Editing a minibinder against a bacterial DUF86 domain-containing protein

The target was a DUF86 domain-containing protein from bacteria.

Target sequence: MPSRDWQLRVQDILQAAQDIEDFTADMTFEEFENNKMVVQSVFYNFVIIGEASNNIPDEIKMRDASIPWRIMGDMRNVMAHEYFQVSLRVVWQTVHRSLPPVITKLQDLIA

Starting binder sequence: MKLEDKYDDPVEKEIFKIAEQVLKENEDELKKEGLKREKIREEIIKQVGIVLLEIAQKNEEKVKKVVDEVLEDYEKRLQ

Predicted starting complex, target first:
């Protein structure tokens, strides 16, 4: 029996994406970059997305390879601030441009 | 002629814009730290990736090419 754990990981991604959307609603970029609480909350949720993506089994990832699983997993490392700070403009563009289409594909995957 | 004028392909133009933004926002860190070029390259590729997601996944060779060209140009400007 396939474990339902992968469905929980997809739901974790979807909830984190929803929280990011809620936290940044009605903001300009200037408001975002000057609100450290929101910035930290967004970073935290990107880490959740990355961790959950890394925990999805390869056979599930193969069901829709158009979903950028590896790049989503990189979100954890990018947000961890090892040697090179993540661009806040990069974060903002990801939130507003690139996450929504991926969210739709993830919703279809667990539908 | 500026490097940005080299790119006619819309995907390469987008990669260029993001890579330049990442470098610009990290200039202070780059000046303070003798970071190895390969680590800088990896980080820029990753940040381009998370902005573009599906587009970056479909265009990995273009991402690598444009990031390398951006880094080469940046290094020349420092000389």
């Amino acid at each position: 029996m396939p474990s339902r754990d992968w469905q929980l990981r997809v739901q974790d991604i979807l909830q984190a994406a929803q929280d990011i959307e809620d936290f940044t609603a009605d903001m300009t970029f200037e408001e975002f970059e000057n609100n450290k609480m929101v910035v930290q909350s967004v970073f935290y949720n990107f880490v959740i997305i990355g961790e959950a993506s890394n925990n999805i089994p390869d056979e599930i990832k193969m069901r829709d390879a158009s979903i950028p699983w590896r790049i989503m997993g990189d979100m954890r490392n990018v947000m961890a601030h090892e040697y090179f700070q993540v661009s806040l403009r990069v974060v903002w563009q990801t939130v507003h441009r690139s996450l929504p289409p991926v969210i739709t594909k993830l919703q279809d995957l667990i539908a | 002629m500026k490097l940005e004028d080299k790119y006619d392909d819309p995907v390469e133009k987008e990669i260029f814009k993001i890579a330049e933004q990442v470098l610009k926002e990290n200039e202070d860190e780059l000046k303070k730290e003798g970071l190895k070029r390969e680590k800088i390259r990896e980080e820029i590729i990753k940040q381009v990736g998370i902005v573009l997601l599906e587009i970056a996944q479909k265009n990995e060779e273009k991402v690598k090419k444009v990031v390398d060209e951006v880094l080469e140009d940046y290094e020349k400007r420092l000389q």

All structures and outcomes here were computed rather than measured, with the effect of each change judged from a model's assessment of the interface.

Design 1. Ile50Lys and Leu53Phe were made in the starting binder. Ile50, in helix 2, had packed against the target's Met75, Val78 and Val90, while Leu53, in the following loop, lay against target residues including Pro68, Met75 and Val102. Predicted binding was far weaker, and the starting binder remained the parent sequence. The variant could not be placed on the target with confidence, so its contacts were unknown. Burying a charged lysine in a hydrophobic patch was a plausible cause, though the bulkier phenylalanine may have contributed.

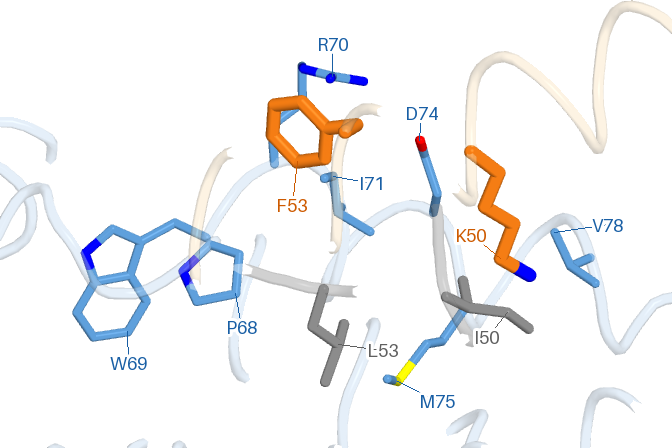
Ile50Lys and Leu53Phe laid onto the parent's pose near target Pro68, Met75 and Val78, with old side chains gray, new ones orange and target residues blue. In every panel, a dashed line is a polar contact in that particular model; the discussion ignores those that don't recur across predictions.

Design 2. Glu43Ser and Ile44Leu changed neighbors in helix 2. Glu43 had rested on the target's Phe84, which Ile44 only grazed. The pair strengthened predicted binding and became part of the parent sequence. Neither new residue held a steady contact with the target, although binder Asn26 now packed against target Gln85. The contacts did not explain the gain well; removing a charge from beside an aromatic ring may have helped.

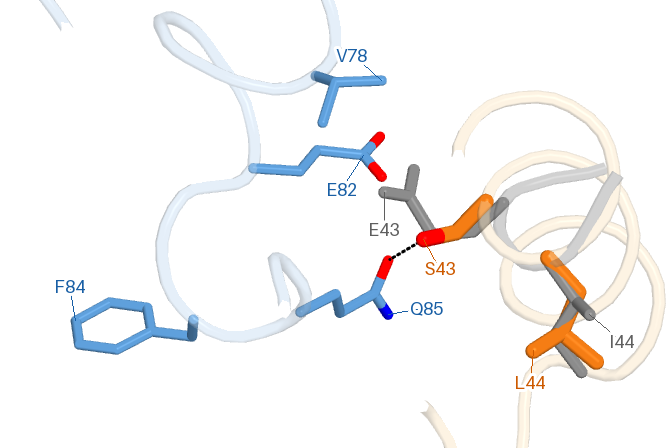
Glu43Ser and Ile44Leu, with target Val78, Glu82, Phe84 and Gln85.

Design 3. Helix 1 received Glu25Asp and Leu30Pro. Glu25 had hydrogen-bonded to the target's Ser87 and touched its Arg89, whereas Leu30 had no consistent partner there. Predicted binding was essentially unchanged, so neither edit was kept. The shorter Asp25 no longer reached Arg89 but preserved the Ser87 bond, which may have been enough. Pro30 stayed off the target.

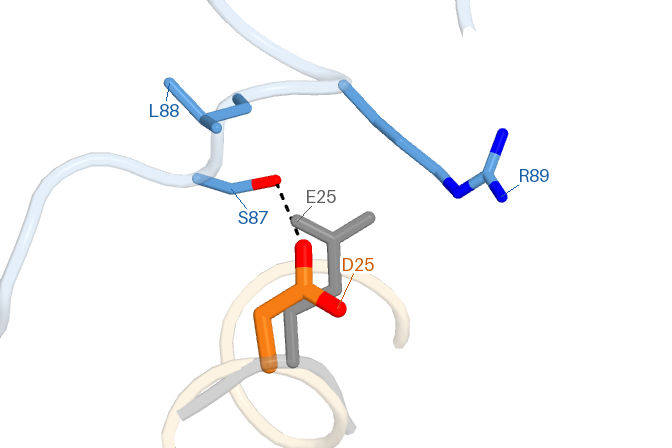
Glu25Asp beside target Ser87, Leu88 and Arg89.

Design 4. Leu53Tyr and Glu54Trp placed two aromatics where a loop led into helix 3. Leu53 had touched the target's Pro68, Ile71 and Ser98, and Glu54 had formed a salt bridge with its Lys105. Binding was predicted to be much weaker, and the parent sequence stood. Tyr53 kept the leucine's partners and added target Val102, but Trp54 found no steady contact. The lost charge pair, the added bulk or both could have been responsible.

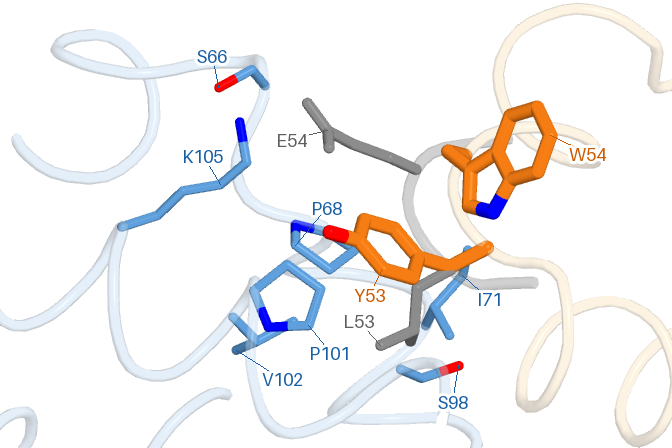
Leu53Tyr and Glu54Trp near target Pro68, Ile71, Ser98, Val102 and Lys105.

Design 5. Glu25Phe and Glu60Trp replaced two acidic residues. Glu25 had hydrogen-bonded to target Ser87, and Glu60, in helix 4, had made a salt bridge with target Arg70. Predicted binding fell sharply, and both edits were dropped. Phe25 lay against the target's Val86 and Ser87, and Trp60 against its Ile71. The new packing apparently did not make up for the polar interactions it displaced.

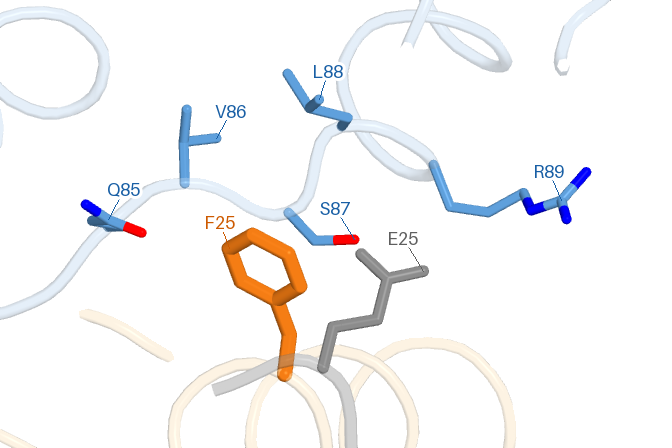
Glu25Phe, with target Val86, Ser87 and Arg89.

Design 6. Ser43Asn and Gln47Ile both fell in helix 2. Ser43 had lacked a steady partner, while Gln47 had packed among the target's Val78, Val86 and Val90 and hydrogen-bonded to the backbone of its Ser87. The result was far weaker predicted binding, leaving the parent sequence in place. Both new residues touched target Phe84, and Ile47 still reached Val90. An isoleucine side chain cannot form the glutamine's hydrogen bond, a likely part of the cost.

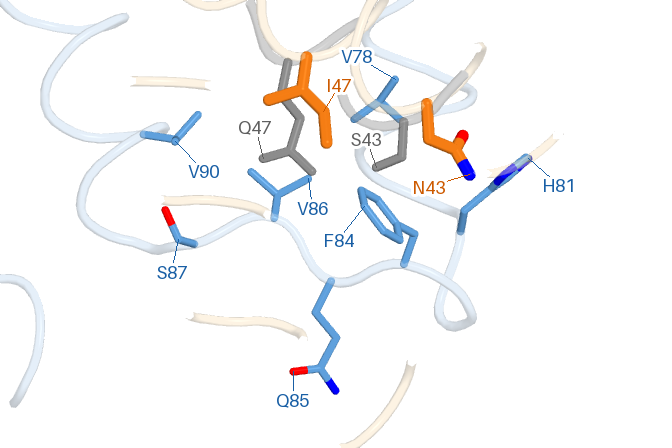
Ser43Asn and Gln47Ile among target Val78, Phe84, Val86, Ser87 and Val90.

Design 7. Val51Trp and Leu52Glu altered the end of helix 2. Val51 had sat against the target's Val90 and Gln93, and Leu52 had only brushed its Arg97 and Ser98. Predicted binding weakened greatly, and the edits were discarded. Trp51 extended to target Arg89 and Glu52 hydrogen-bonded to Gln93, but the salt bridge from binder Glu14 to target Arg97 disappeared. The large ring or the new charge may have disturbed the surrounding fit.

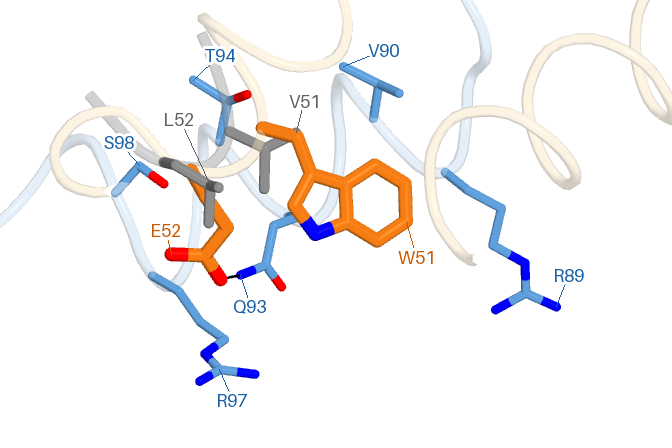
Val51Trp and Leu52Glu, with target Arg89, Val90, Gln93 and Arg97.

Design 8. Glu25Ser and Gln47Tyr changed residues that had each hydrogen-bonded to target Ser87. This design had weaker predicted binding and was not adopted. Ser25 made only glancing contact, although binder Gln21 picked up a bond to Ser87. Tyr47 retained the bond to the Ser87 backbone and the packing on target Val78 and Val86, but lost target Val90. Either the serine's short reach or the tyrosine's different shape could have accounted for the decline.

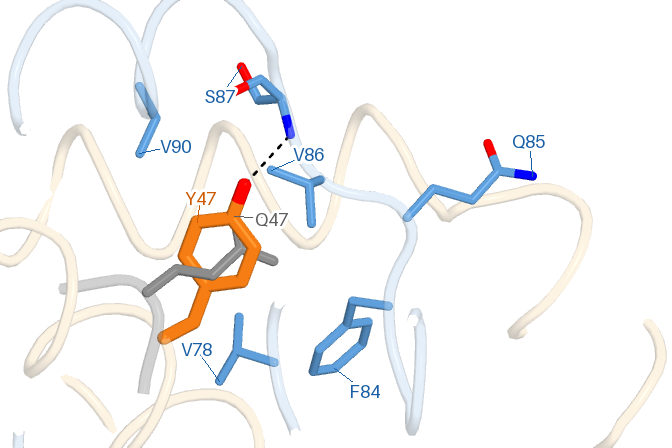
Gln47Tyr near target Val78, Val86, Ser87 and Val90.

Design 9. Gln47Thr was paired with Gln57Phe in helix 3. Gln47 had reached past the target's valines to its Ser87 backbone, while Gln57 had bonded to the backbone of target Ala65 and touched target Pro68. Much weaker binding was predicted, so the parent sequence was retained. Thr47 hardly reached the target, and Phe57 spread across its Ala65, Ser66, Pro68 and Ile71. Neither hydrogen bond survived, which probably outweighed the ring's added packing.

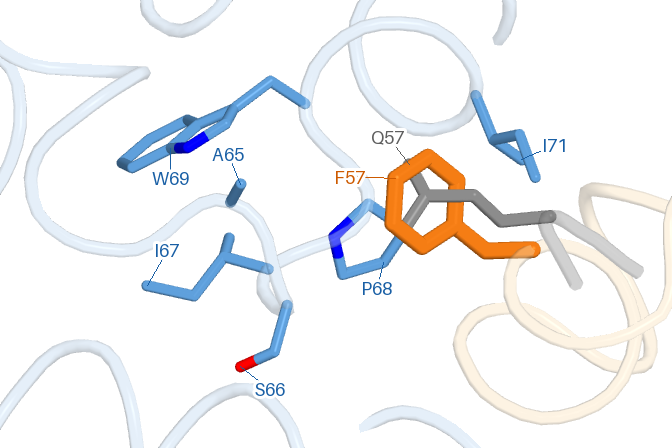
Gln57Phe beside target Ala65, Ser66, Pro68 and Ile71.

Design 10. Val51Arg and Glu60Arg introduced two positive charges. Val51 had contacted the target's Val90 and Gln93, and Glu60 had paired with its Arg70. Predicted binding dropped steeply, and neither edit was carried forward. No reliable arrangement of the complex emerged. Repulsion was a reasonable guess, since binder position 60 had faced an arginine and position 51 lay near the target helix bearing Arg89 and Arg97.

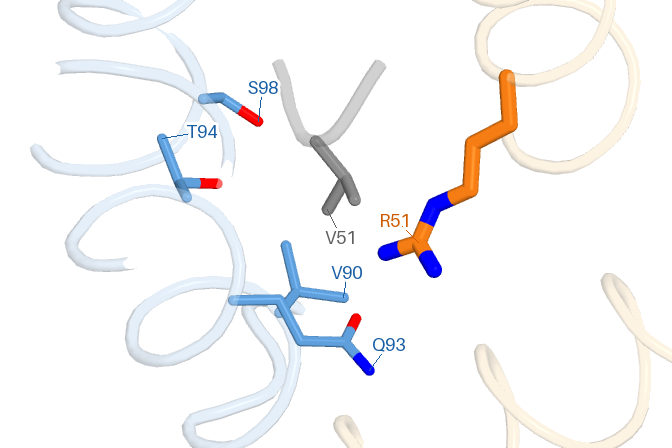
Val51Arg laid onto the parent's pose, with target Val90, Gln93, Thr94 and Ser98.

Design 11. The edits were Ile50Leu and Leu53Gly. Ile50 had occupied the target's Met75, Val78 and Val90 patch, its backbone bonded to target Thr94, and Leu53 had lain on target Pro68, Ile71 and Ser98. Predicted binding was stronger, and this became the parent sequence. Leu50 kept the isoleucine's contacts, added packing on Thr94 and formed a backbone hydrogen bond to Ser98, a bond that binder Val51 lost. Gly53 scarcely touched the target. Leucine may have fitted the patch better, or glycine may have relaxed the loop; the two effects could not be separated.

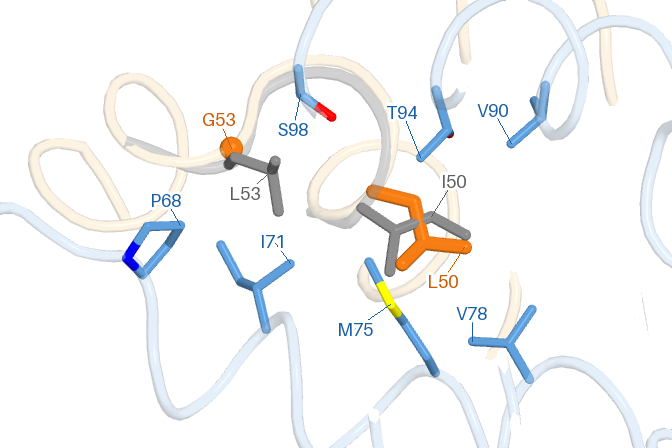
Ile50Leu and Leu53Gly, with target Pro68, Met75, Val78, Val90, Thr94 and Ser98.

Design 12. Glu25Asp returned, now with Ile55Glu in helix 3. In this parent, Glu25 had a hydrogen bond to target Ser87 and a salt bridge to target Arg89, while Ile55 just grazed target Arg97. Binding was predicted to strengthen, and both edits entered the parent sequence. Asp25 held Ser87 but gave up Arg89, Glu55 had no steady partner, and the backbone of binder Lys36 gained a bond to target Tyr83. Design 3 had carried Glu25Asp without a gain, hinting that a polar residue suited position 55, but its parent and companion edit were different.

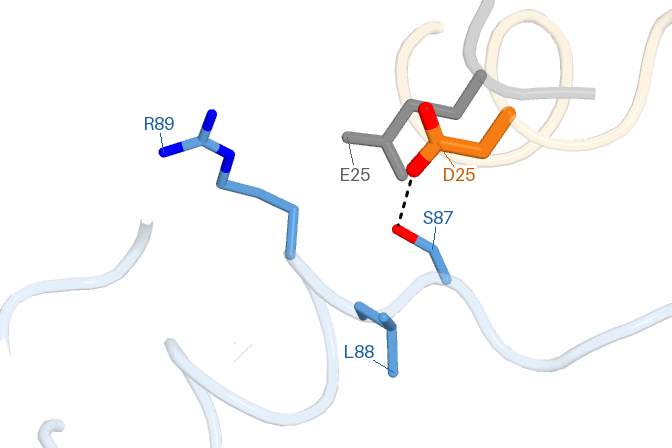
Glu25Asp, with target Ser87, Leu88 and Arg89.

Design 13. Lys36Leu, in the loop between helices 1 and 2, came with Glu54Trp. Lys36 had packed against target Tyr83 and bonded to it through its own backbone; Glu54 had touched target Ser66 and paired with target Lys105. Predicted binding weakened, and the edits were set aside. Leu36 lost hold of the target, Trp54 settled on its Ala65 and Ser66, and binder Gln57 lost its bond to Ala65. As in design 4, tryptophan removed the Lys105 salt bridge, a plausible shared cause.

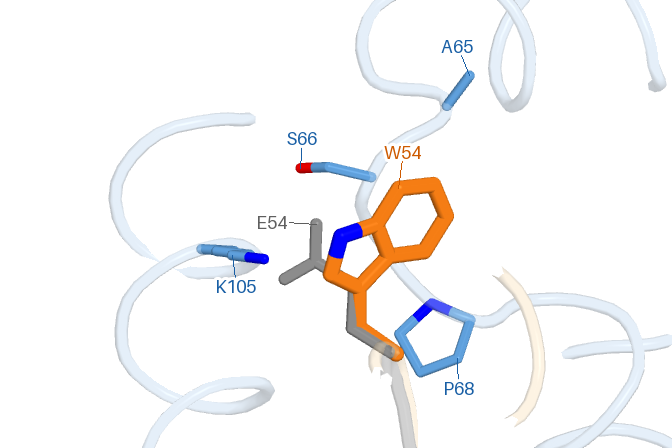
Glu54Trp near target Ala65, Ser66, Pro68 and Lys105.

Design 14. Leu30Ala was combined with Lys36Leu. Leu30 had made no lasting target contact, and Lys36 had engaged target Tyr83. Predicted binding stayed about level, so the parent sequence was unchanged. Leu36 only skimmed Tyr83, while binder Ala30 and Leu23 now touched target Phe84. Unless those contacts masked a cost, Lys36Leu was tolerated, which pointed toward Glu54Trp as the problem in design 13.

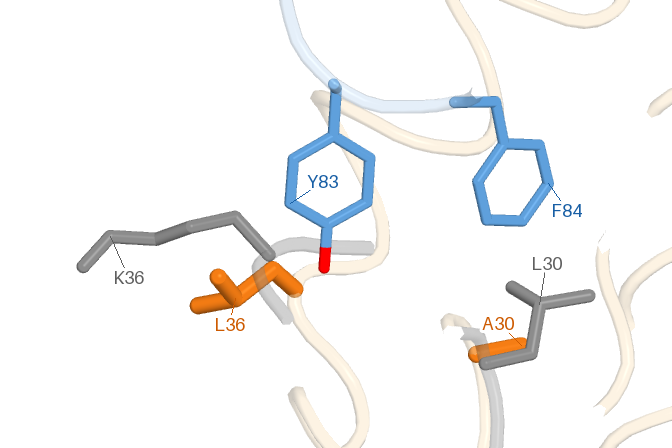
Leu30Ala and Lys36Leu beside target Tyr83 and Phe84.

Design 15. Leu35Trp and Gln47Leu were made together. Leu35, a loop residue, had rested on target Tyr83, and Gln47 had contacted the target's Val86, Val90 and Ser87 backbone. The prediction was for far weaker binding, and the pair was dropped. Trp35 had no steady contact, Leu47 only brushed the valines, and binder Leu50 came away from target Val78. Losing the glutamine's hydrogen bond was again a likely factor, though the tryptophan may also have displaced its loop.

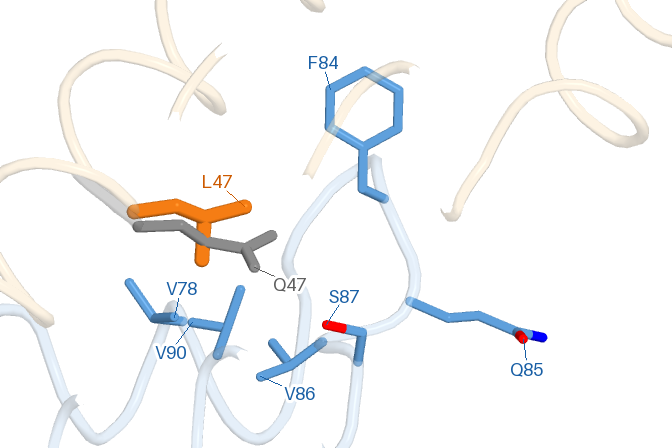
Gln47Leu among target Val78, Val86, Ser87 and Val90.

Design 16. Lys36Val accompanied Lys46Arg in helix 2. Lys36 had contacted target Tyr83, and Lys46 had lain against target Asp74 and Val78. Predicted binding showed no clear change, and neither edit was kept. Val36 no longer held Tyr83, and Arg46 retained only Val78, suggesting that the missing contacts contributed little.

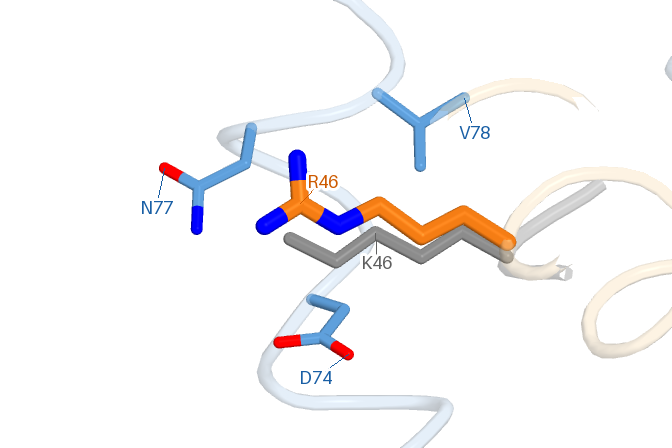
Lys46Arg, with target Asp74, Asn77 and Val78.

Design 17. Leu35Ile was paired with Lys46Arg. Leu35 had packed against the target's Tyr83, and Lys46 against its Asp74 and Val78. Binding was predicted to be about the same, and the parent sequence stood. Ile35 stayed on Tyr83 and Arg46 formed a salt bridge with Asp74, while binder Lys36 lost its Tyr83 contacts. The bridge may have been worth little, or the gain and loss may have cancelled.

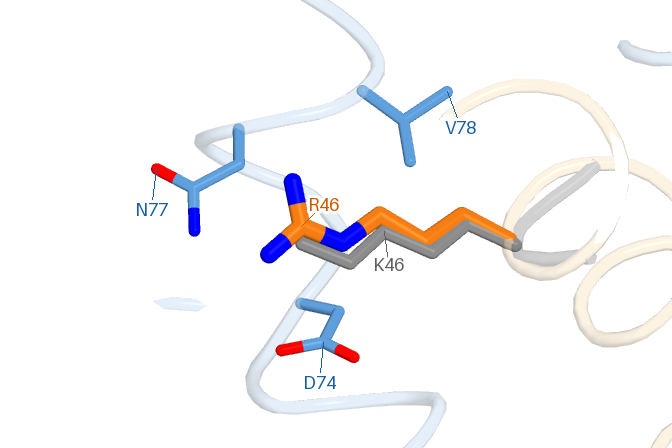
Lys46Arg beside target Asp74, Asn77 and Val78.

The best overall was design 12, which carried Glu25Asp, Glu43Ser, Ile44Leu, Ile50Leu, Leu53Gly and Ile55Glu. Its predicted binding was far stronger than that of the starting binder, and its interface was modelled with confidence.

Final binder sequence: MKLEDKYDDPVEKEIFKIAEQVLKDNEDELKKEGLKREKIRESLIKQVGLVLGEEAQKNEEKVKKVVDEVLEDYEKRLQ

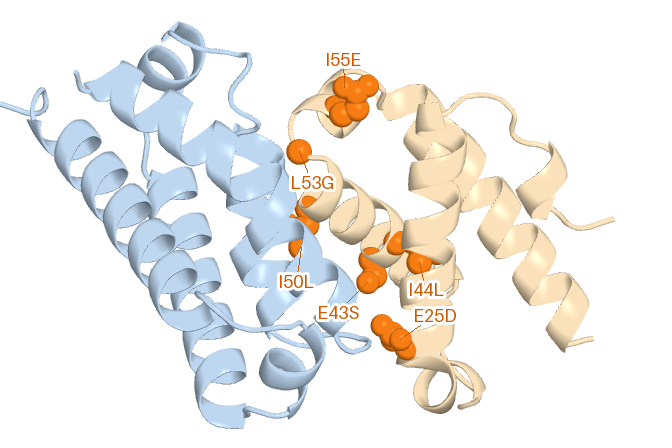
The whole final complex, with the target pale blue, the binder pale orange and side chains that differ from the start as orange spheres.

The predictions favored a binder centered on helix 2, with an aliphatic residue such as leucine at position 50 against the target's Met75, Val78 and Val90, and a compact valine at 51. They also favored glutamine at 47, able to pack among the target's valines while bonding to its Ser87 backbone. Every design that replaced this glutamine had weaker predicted binding, and the one that kept the bond lost least. Because edits always came in pairs, these preferences were inferences.

Around that center, the favored designs kept polar partners: an acidic residue at binder position 25 for target Ser87, glutamine at 57 for the target's Ala65 backbone, and glutamates at 14, 54 and 60 for target Arg97, Lys105 and Arg70, respectively. Binder Val22, Leu35 and Ile40 provided aliphatic cover for the target's Tyr83 and Phe84. Binder positions 30 and 36 tolerated varied side chains, 46 accepted arginine, and small residues sufficed at 43 and 53. The predictions argued against positive charge at binder positions 50, 51 and 60, and against swapping hydrogen bonds or salt bridges for large aromatic rings, even when those rings touched more of the target.